# Reshaping a helical minibinder against an ester cyclase

The target, an ester cyclase from unclassified Anaerolineae (possibly one domain of it): MSVREIAESFTKAMNSGDWEKVESFLSEDFKFMGPVPEPMSGKQWVRLSKSMLRAFPDIQYHFRIDSIEGDVVRTTTRLTGTHTGGLDLTAMGLGVIPATGISFSNPEEEGEAVVKGDKVVSLHVKSVEGSGLMGILQKIGVEVPVK

The starting minibinder, 74 residues long: SFRKAWARFLSKIIEKELKKVDQNDPEVKEAKKKFEKAAEEVEKAGEENSAEAYQEFMKYFQELAEVIQKQLNQ

The site combines the target's loop from Gly34 to Glu38, loop residues Met92 to Leu94, a helical patch around Met134 and Leu137, and the stretch from Val142 to Lys147. The binder meets this largely nonpolar surface with its first and third helices.

All structures and outcomes here are predictions, with no affinity measurements behind them. Each round alters the incumbent, the best binder so far.

## Round 1: positions 5 and 13

Phenylalanine in place of both Ala5 and Ile13 is expected to hurt badly. In the first helix, Ala5 grazes target Met134 and Ile13 rests against target Val142. The variant has no reliable pose, perhaps because the added rings crowd the interface, and is dropped.

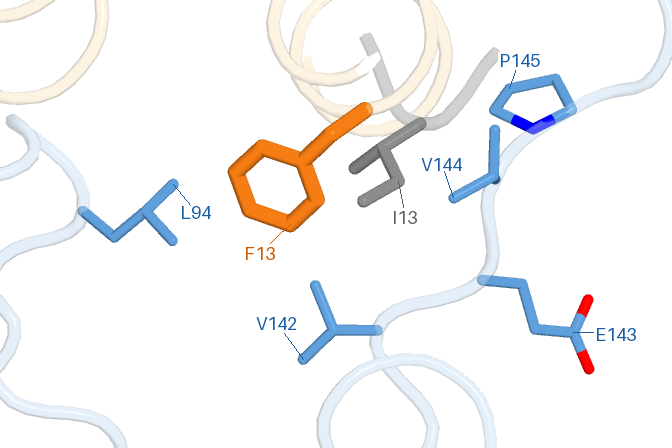
Phenylalanine in place of Ile13 near target Val142 and Val144, with the old side chain gray, the new orange and the target blue. Throughout, dashed lines are the polar contacts of just the one model drawn; the text goes by what most predictions agree on, which may be fewer bonds.

## Round 2: positions 51 and 54

With asparagine in place of Ala51 and leucine in place of Tyr54, the design is expected to be a much weaker binder. These third-helix residues originally skim target Glu38 and cover Pro37, respectively. Aromatic rings stack well against proline, so losing one may explain why the variant cannot be placed confidently. The incumbent stays.

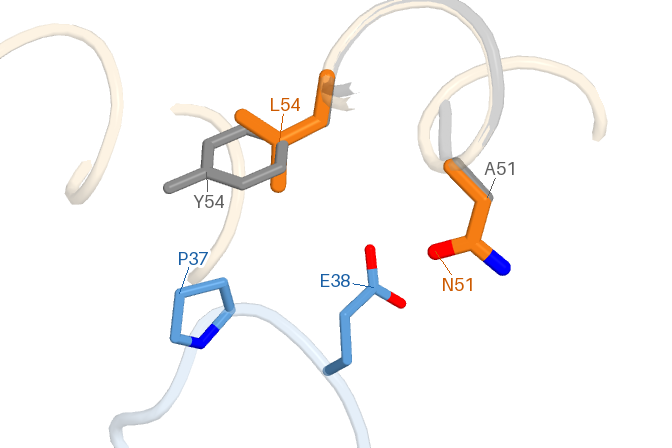
Leu54 and Asn51, overlaid on the earlier pose, with target Pro37 and Glu38.

## Round 3: positions 61 and 66

Tyrosine in place of Phe61, with alanine in place of Glu66, is expected to hurt. Position 61 trades contact with target Leu94 and Pro145 for a hydrogen bond to the Gly93 backbone, while the salt bridge from position 66 to target Lys147 disappears. The binder shifts, and its Trp6 loses a hydrogen bond to target Pro35. Neither replacement is kept.

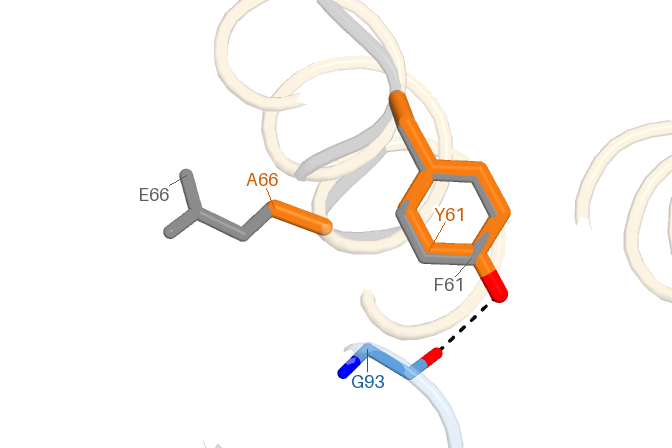
Tyr61 and Ala66 with target Gly93, the old binder overlaid on the new pose.

## Round 4: positions 2 and 9

Leucine in place of Phe2 and tryptophan in place of Phe9 are expected to hurt severely. Phe2 lies against target Gly34, Pro35 and Ser127, and Phe9 against target Met134, Leu137 and Gln138. No dependable pose emerges, and the pair is discarded. Tryptophan may be too large here, though either replacement could be responsible.

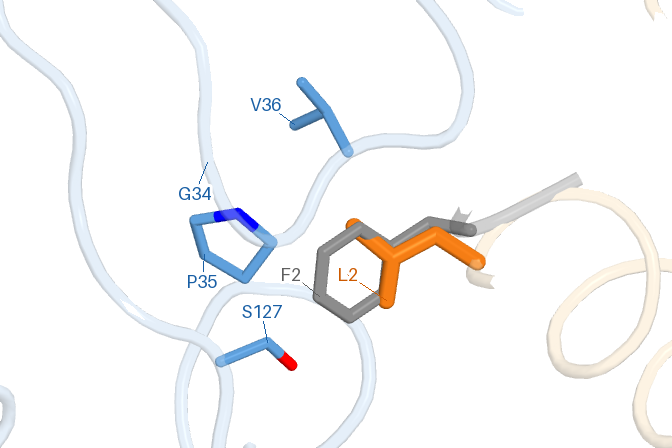
Leucine in place of Phe2, with target Gly34, Pro35 and Ser127.

## Round 5: positions 5 and 13

Glutamate in place of Ala5 and leucine in place of Ile13 give what is expected to be a stronger binder, the new incumbent. The contacts do not explain it: position 5 still grazes target Met134, and position 13 still meets Val142. Leucine generally suits helices better than isoleucine, which might contribute.

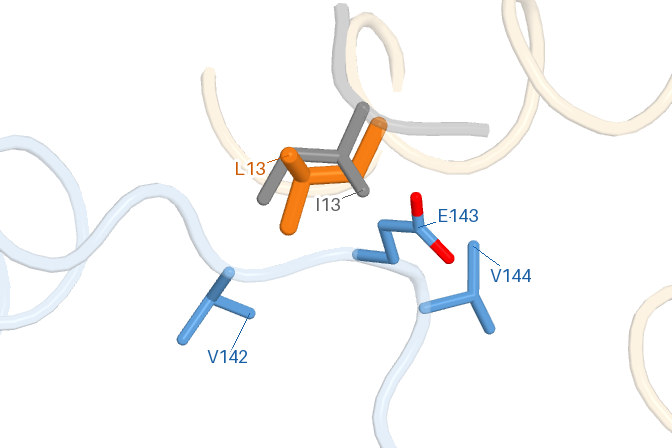
Leucine in place of Ile13, beside target Val142 and Val144.

## Round 6: positions 5 and 10

Isoleucine in place of both Glu5 and Leu10 is expected to hurt. Ile5 makes fuller contact with target Met134, but position 10 loses target Leu94, and binder Gln62 loses its hydrogen bond to target Gly93. Isoleucine, branching close to the backbone, may reach less well from position 10. The incumbent stands.

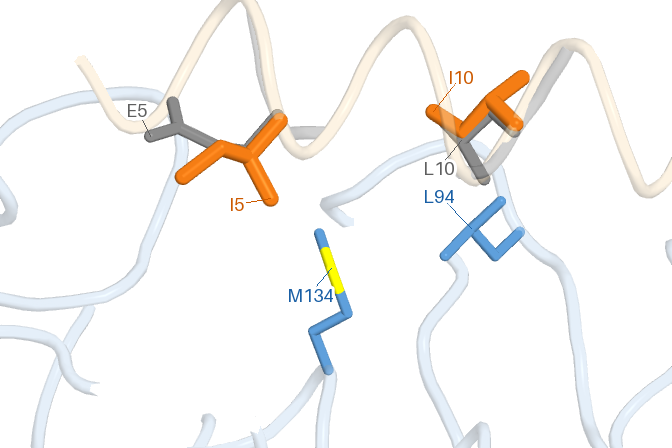
Ile10 and Ile5, with target Leu94 and Met134.

## Round 7: positions 17 and 66

Alanine in place of both Glu17 and Glu66 is expected to make little difference. Ala17 keeps contact with target Val144 and removes a negative charge near Glu143, while Glu66 already lacks a steady partner in this incumbent. Losses elsewhere, including contacts with target Gly93, may offset any relief of repulsion. Both glutamates stay.

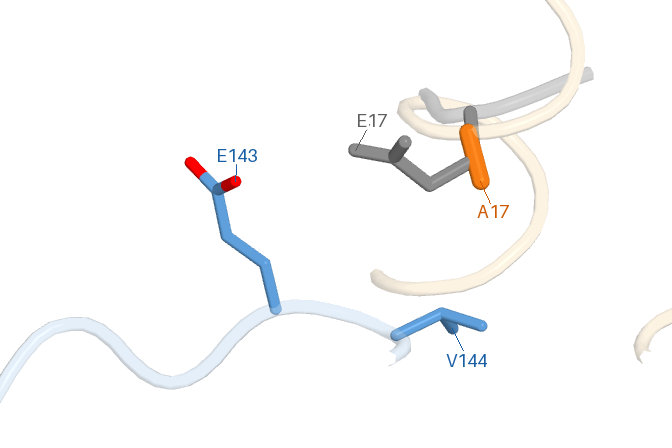
Alanine in place of Glu17, near target Glu143 and Val144.

## Round 8: positions 3 and 14

A design with methionine in place of Arg3 and glutamine in place of Ile14 is expected to be a weaker binder. Met3 still touches target Pro37 and Glu38 but cannot form arginine's salt bridge. Polar Gln14 only brushes target Val144, where isoleucine fits closely. Lost charge, lost packing or both could matter, and neither replacement survives.

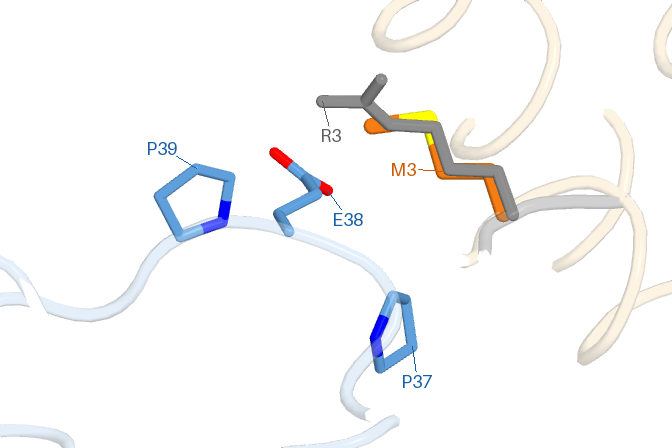
Methionine in place of Arg3, beside target Pro37 and Glu38.

## Round 9: positions 51 and 65

Glycine in place of both Ala51 and Ala65 is expected to hurt. Position 51 gives up its faint contact with target Glu38, and position 65 loosens against Val146. Glycine also tends to destabilize helices, a plausible further cost. The alanines remain.

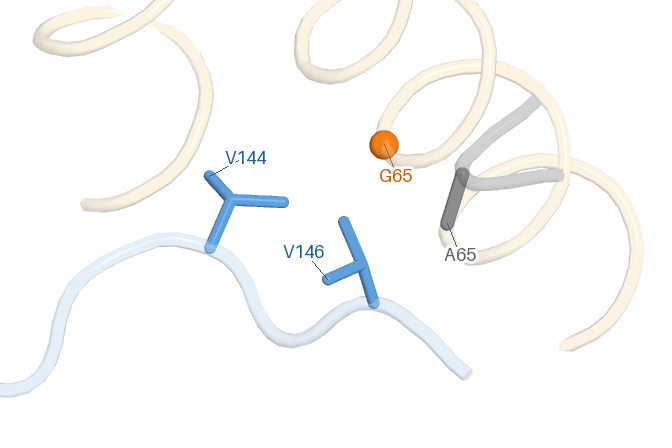
Glycine in place of Ala65, near target Val144 and Val146.

## Round 10: positions 2 and 69

Isoleucine in place of Phe2 and arginine in place of Gln69 are expected to help, and both carry forward. Position 2 keeps target Pro35, exchanging Gly34 and Ser127 for Val36. Position 69 trades a hydrogen bond to the backbone of target Lys147 for contact with Val146, which binder Glu17 and Ile68 now also reach. Better burial of that valine may explain the gain.

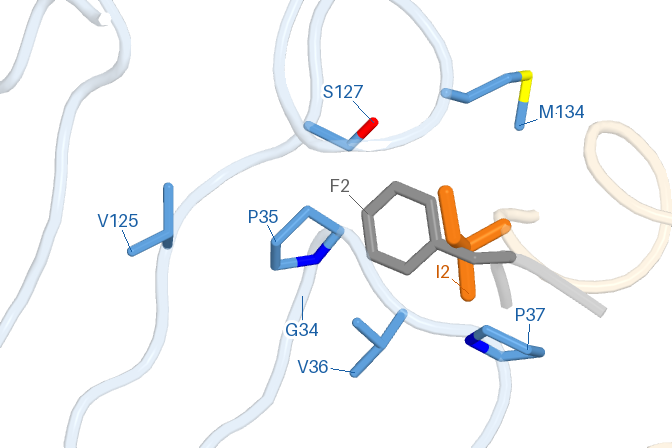
Isoleucine in place of Phe2, near target Gly34, Pro35, Val36 and Ser127.

## Round 11: positions 14 and 60

With methionine in place of Ile14 and arginine in place of Tyr60, binding is expected to stay about level. Methionine meets target Val144 as isoleucine does, suggesting that either nonpolar chain serves. Position 60 has no lasting target contact in either form. The incumbent is unchanged.

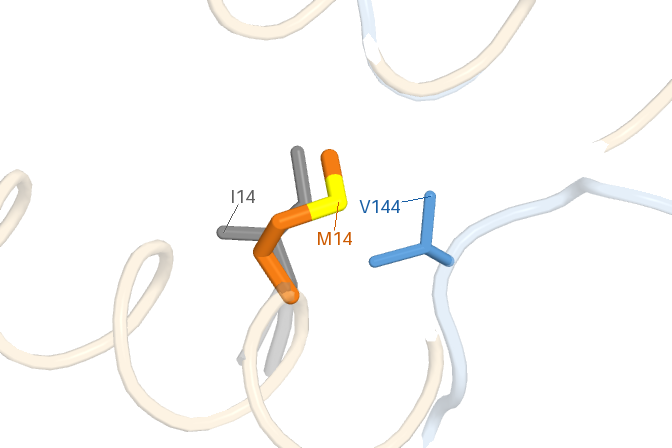
Methionine in place of Ile14, beside target Val144.

## Round 12: positions 9 and 73

Histidine in place of Phe9, alongside arginine in place of Asn73, is expected to make a far weaker binder. His9 retains target Met134, Leu137 and Gln138 but loses Val142, and its polar ring probably suits this greasy patch poorly. Arg73 forfeits asparagine's hydrogen bond to the backbone of target Val146, and binder Glu17, Ile68 and Leu72 also leave that valine. The variant is set aside.

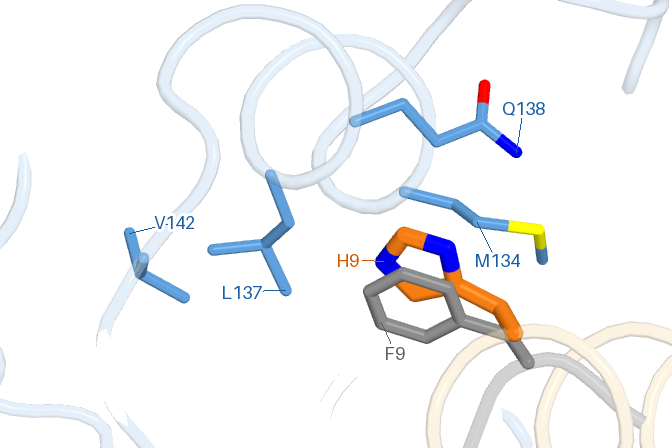
Histidine in place of Phe9, with target Met134, Leu137, Gln138 and Val142.

## Round 13: positions 5 and 6

Isoleucine in place of Glu5 and leucine in place of Trp6 are expected to hurt greatly. Glu5 is peripheral, but Trp6 hydrogen-bonds to the backbone of target Pro35 and nestles among Pro37, Met92, Leu133, Met134 and Leu137. The variant has no trustworthy pose and is dropped. Since Ile5 allowed a pose in round 6, the smaller side chain at position 6 is the likelier cause.

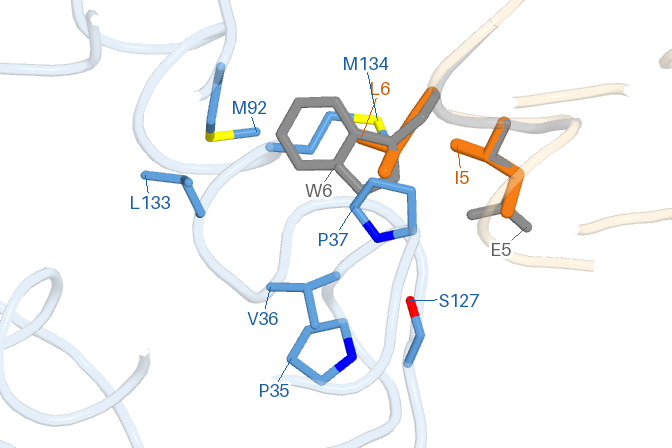
Leu6 and Ile5, overlaid on the earlier pose, with target Pro35, Met92 and Met134.

## Round 14: positions 6 and 13

The variant with lysine in place of Trp6 and glutamate in place of Leu13 is expected to be a much weaker binder. Its placement is uncertain, but the old pose would put charges into tryptophan's nonpolar pocket and against target Val142, probably at a steep cost in lost hydration. The incumbent holds.

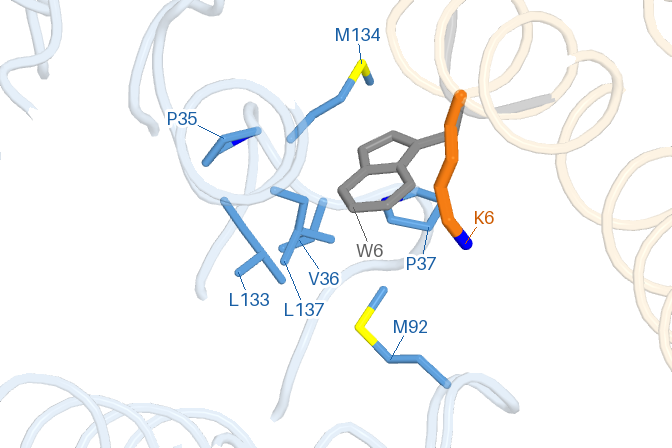
Lysine in place of Trp6, overlaid on the earlier pose, with target Pro35, Met92 and Leu137.

## Round 15: positions 3 and 10

Lysine in place of Arg3 and tyrosine in place of Leu10 are expected to help, making a new incumbent. Lys3 keeps both packing and a backbone hydrogen bond with target Pro37. It loses the salt bridge to Glu38, which binder Tyr54 and Gln55 now engage. Tyr10 preserves contact with target Leu94 and adds a hydrogen bond to the Met92 backbone, a plausible but unisolated source of the gain.

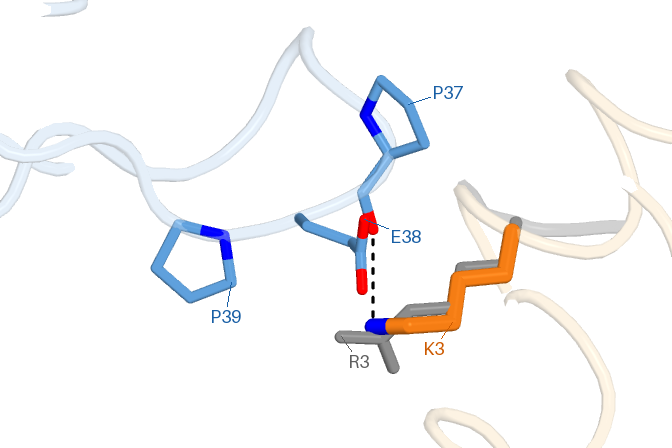
Lysine in place of Arg3, beside target Pro37 and Glu38.

## Round 16: positions 54 and 65

Tryptophan in place of Tyr54 and leucine in place of Ala65 are expected neither to help nor to hurt appreciably. The larger ring covers the same target residues, Pro37 and Glu38. Leu65 meets target Val144 more fully, but binder Ile14 loses that valine and Ile68 loses target Val146. The extra bulk seems merely to redistribute contacts and is not adopted.

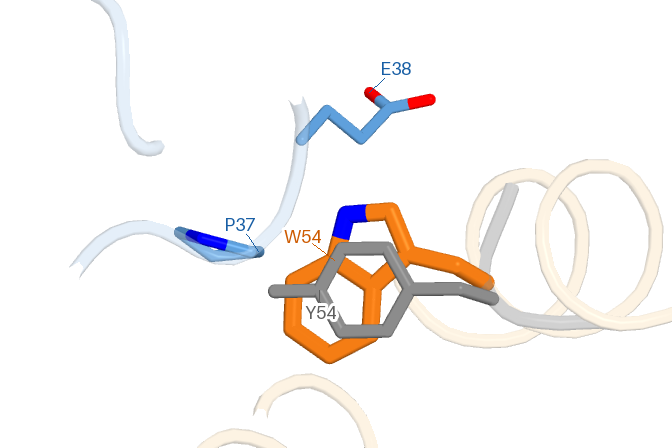
Tryptophan in place of Tyr54, beside target Pro37 and Glu38.

## Round 17: positions 3 and 6

Leucine in place of Lys3, with arginine in place of Trp6, is expected to hurt heavily. No convincing pose remains. Leucine's side chain cannot hydrogen-bond to target Pro37, and arginine would bring a charge into the pocket that tryptophan fills. Both are rejected.

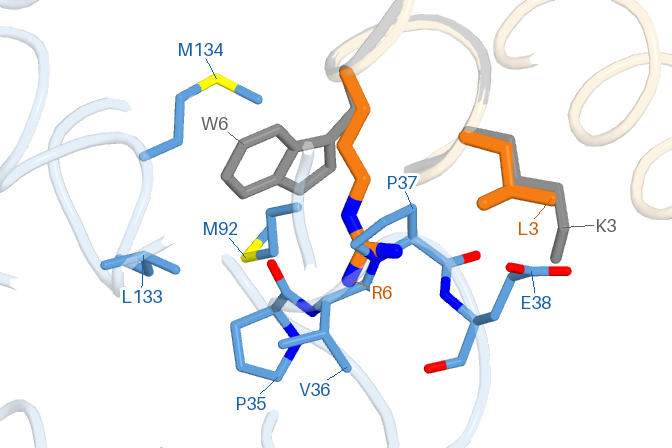
Arg6 and Leu3, overlaid on the earlier pose, with target Pro35, Pro37 and Met134.

## The resulting design

The best design comes from round 15 and carries Ile2, Lys3, Glu5, Tyr10, Leu13 and Arg69. Its interface is confidently modelled, and it is expected to be a far stronger binder than the start.

Its sequence: SIKKEWARFYSKLIEKELKKVDQNDPEVKEAKKKFEKAAEEVEKAGEENSAEAYQEFMKYFQELAEVIRKQLNQ

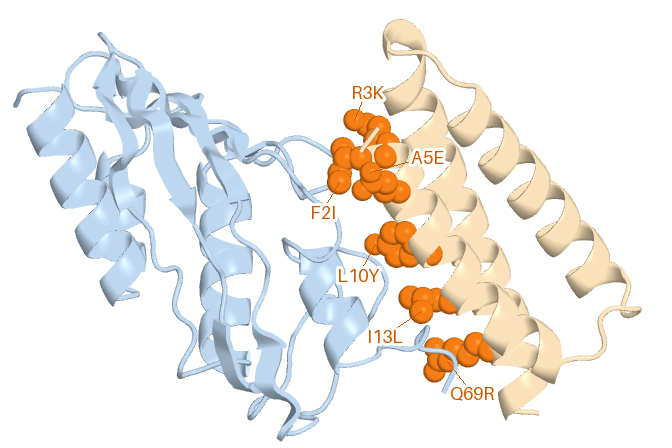
The final complex, with the target pale blue, the binder pale orange and side chains that differ from the start as orange spheres.

## What this target wants

Replacements came in pairs, so individual preferences are inferences. The predictions favor a first helix anchored by Trp6, which fills a nonpolar pocket and bonds to target Pro35, and Phe9, which covers target Met134 and Leu137. Around these, they favor isoleucine at position 2, a positive hydrogen-bond donor at 3, tyrosine at 10, and aliphatic side chains at 13 and 14 against target Val142 and Val144.

On the third helix, they favor an aromatic ring at 54 over target Pro37, phenylalanine at 61, and Ile68, Arg69 and Leu72 gathered around target Val146. They disfavor shrinking or charging position 6, polar side chains at 9, 13 or 14, added rings at 5 and 13 together, and glycines in this helix. Salt bridges appear dispensable: the final modelled interface relies on nonpolar packing and hydrogen bonds, mostly to the target's backbone.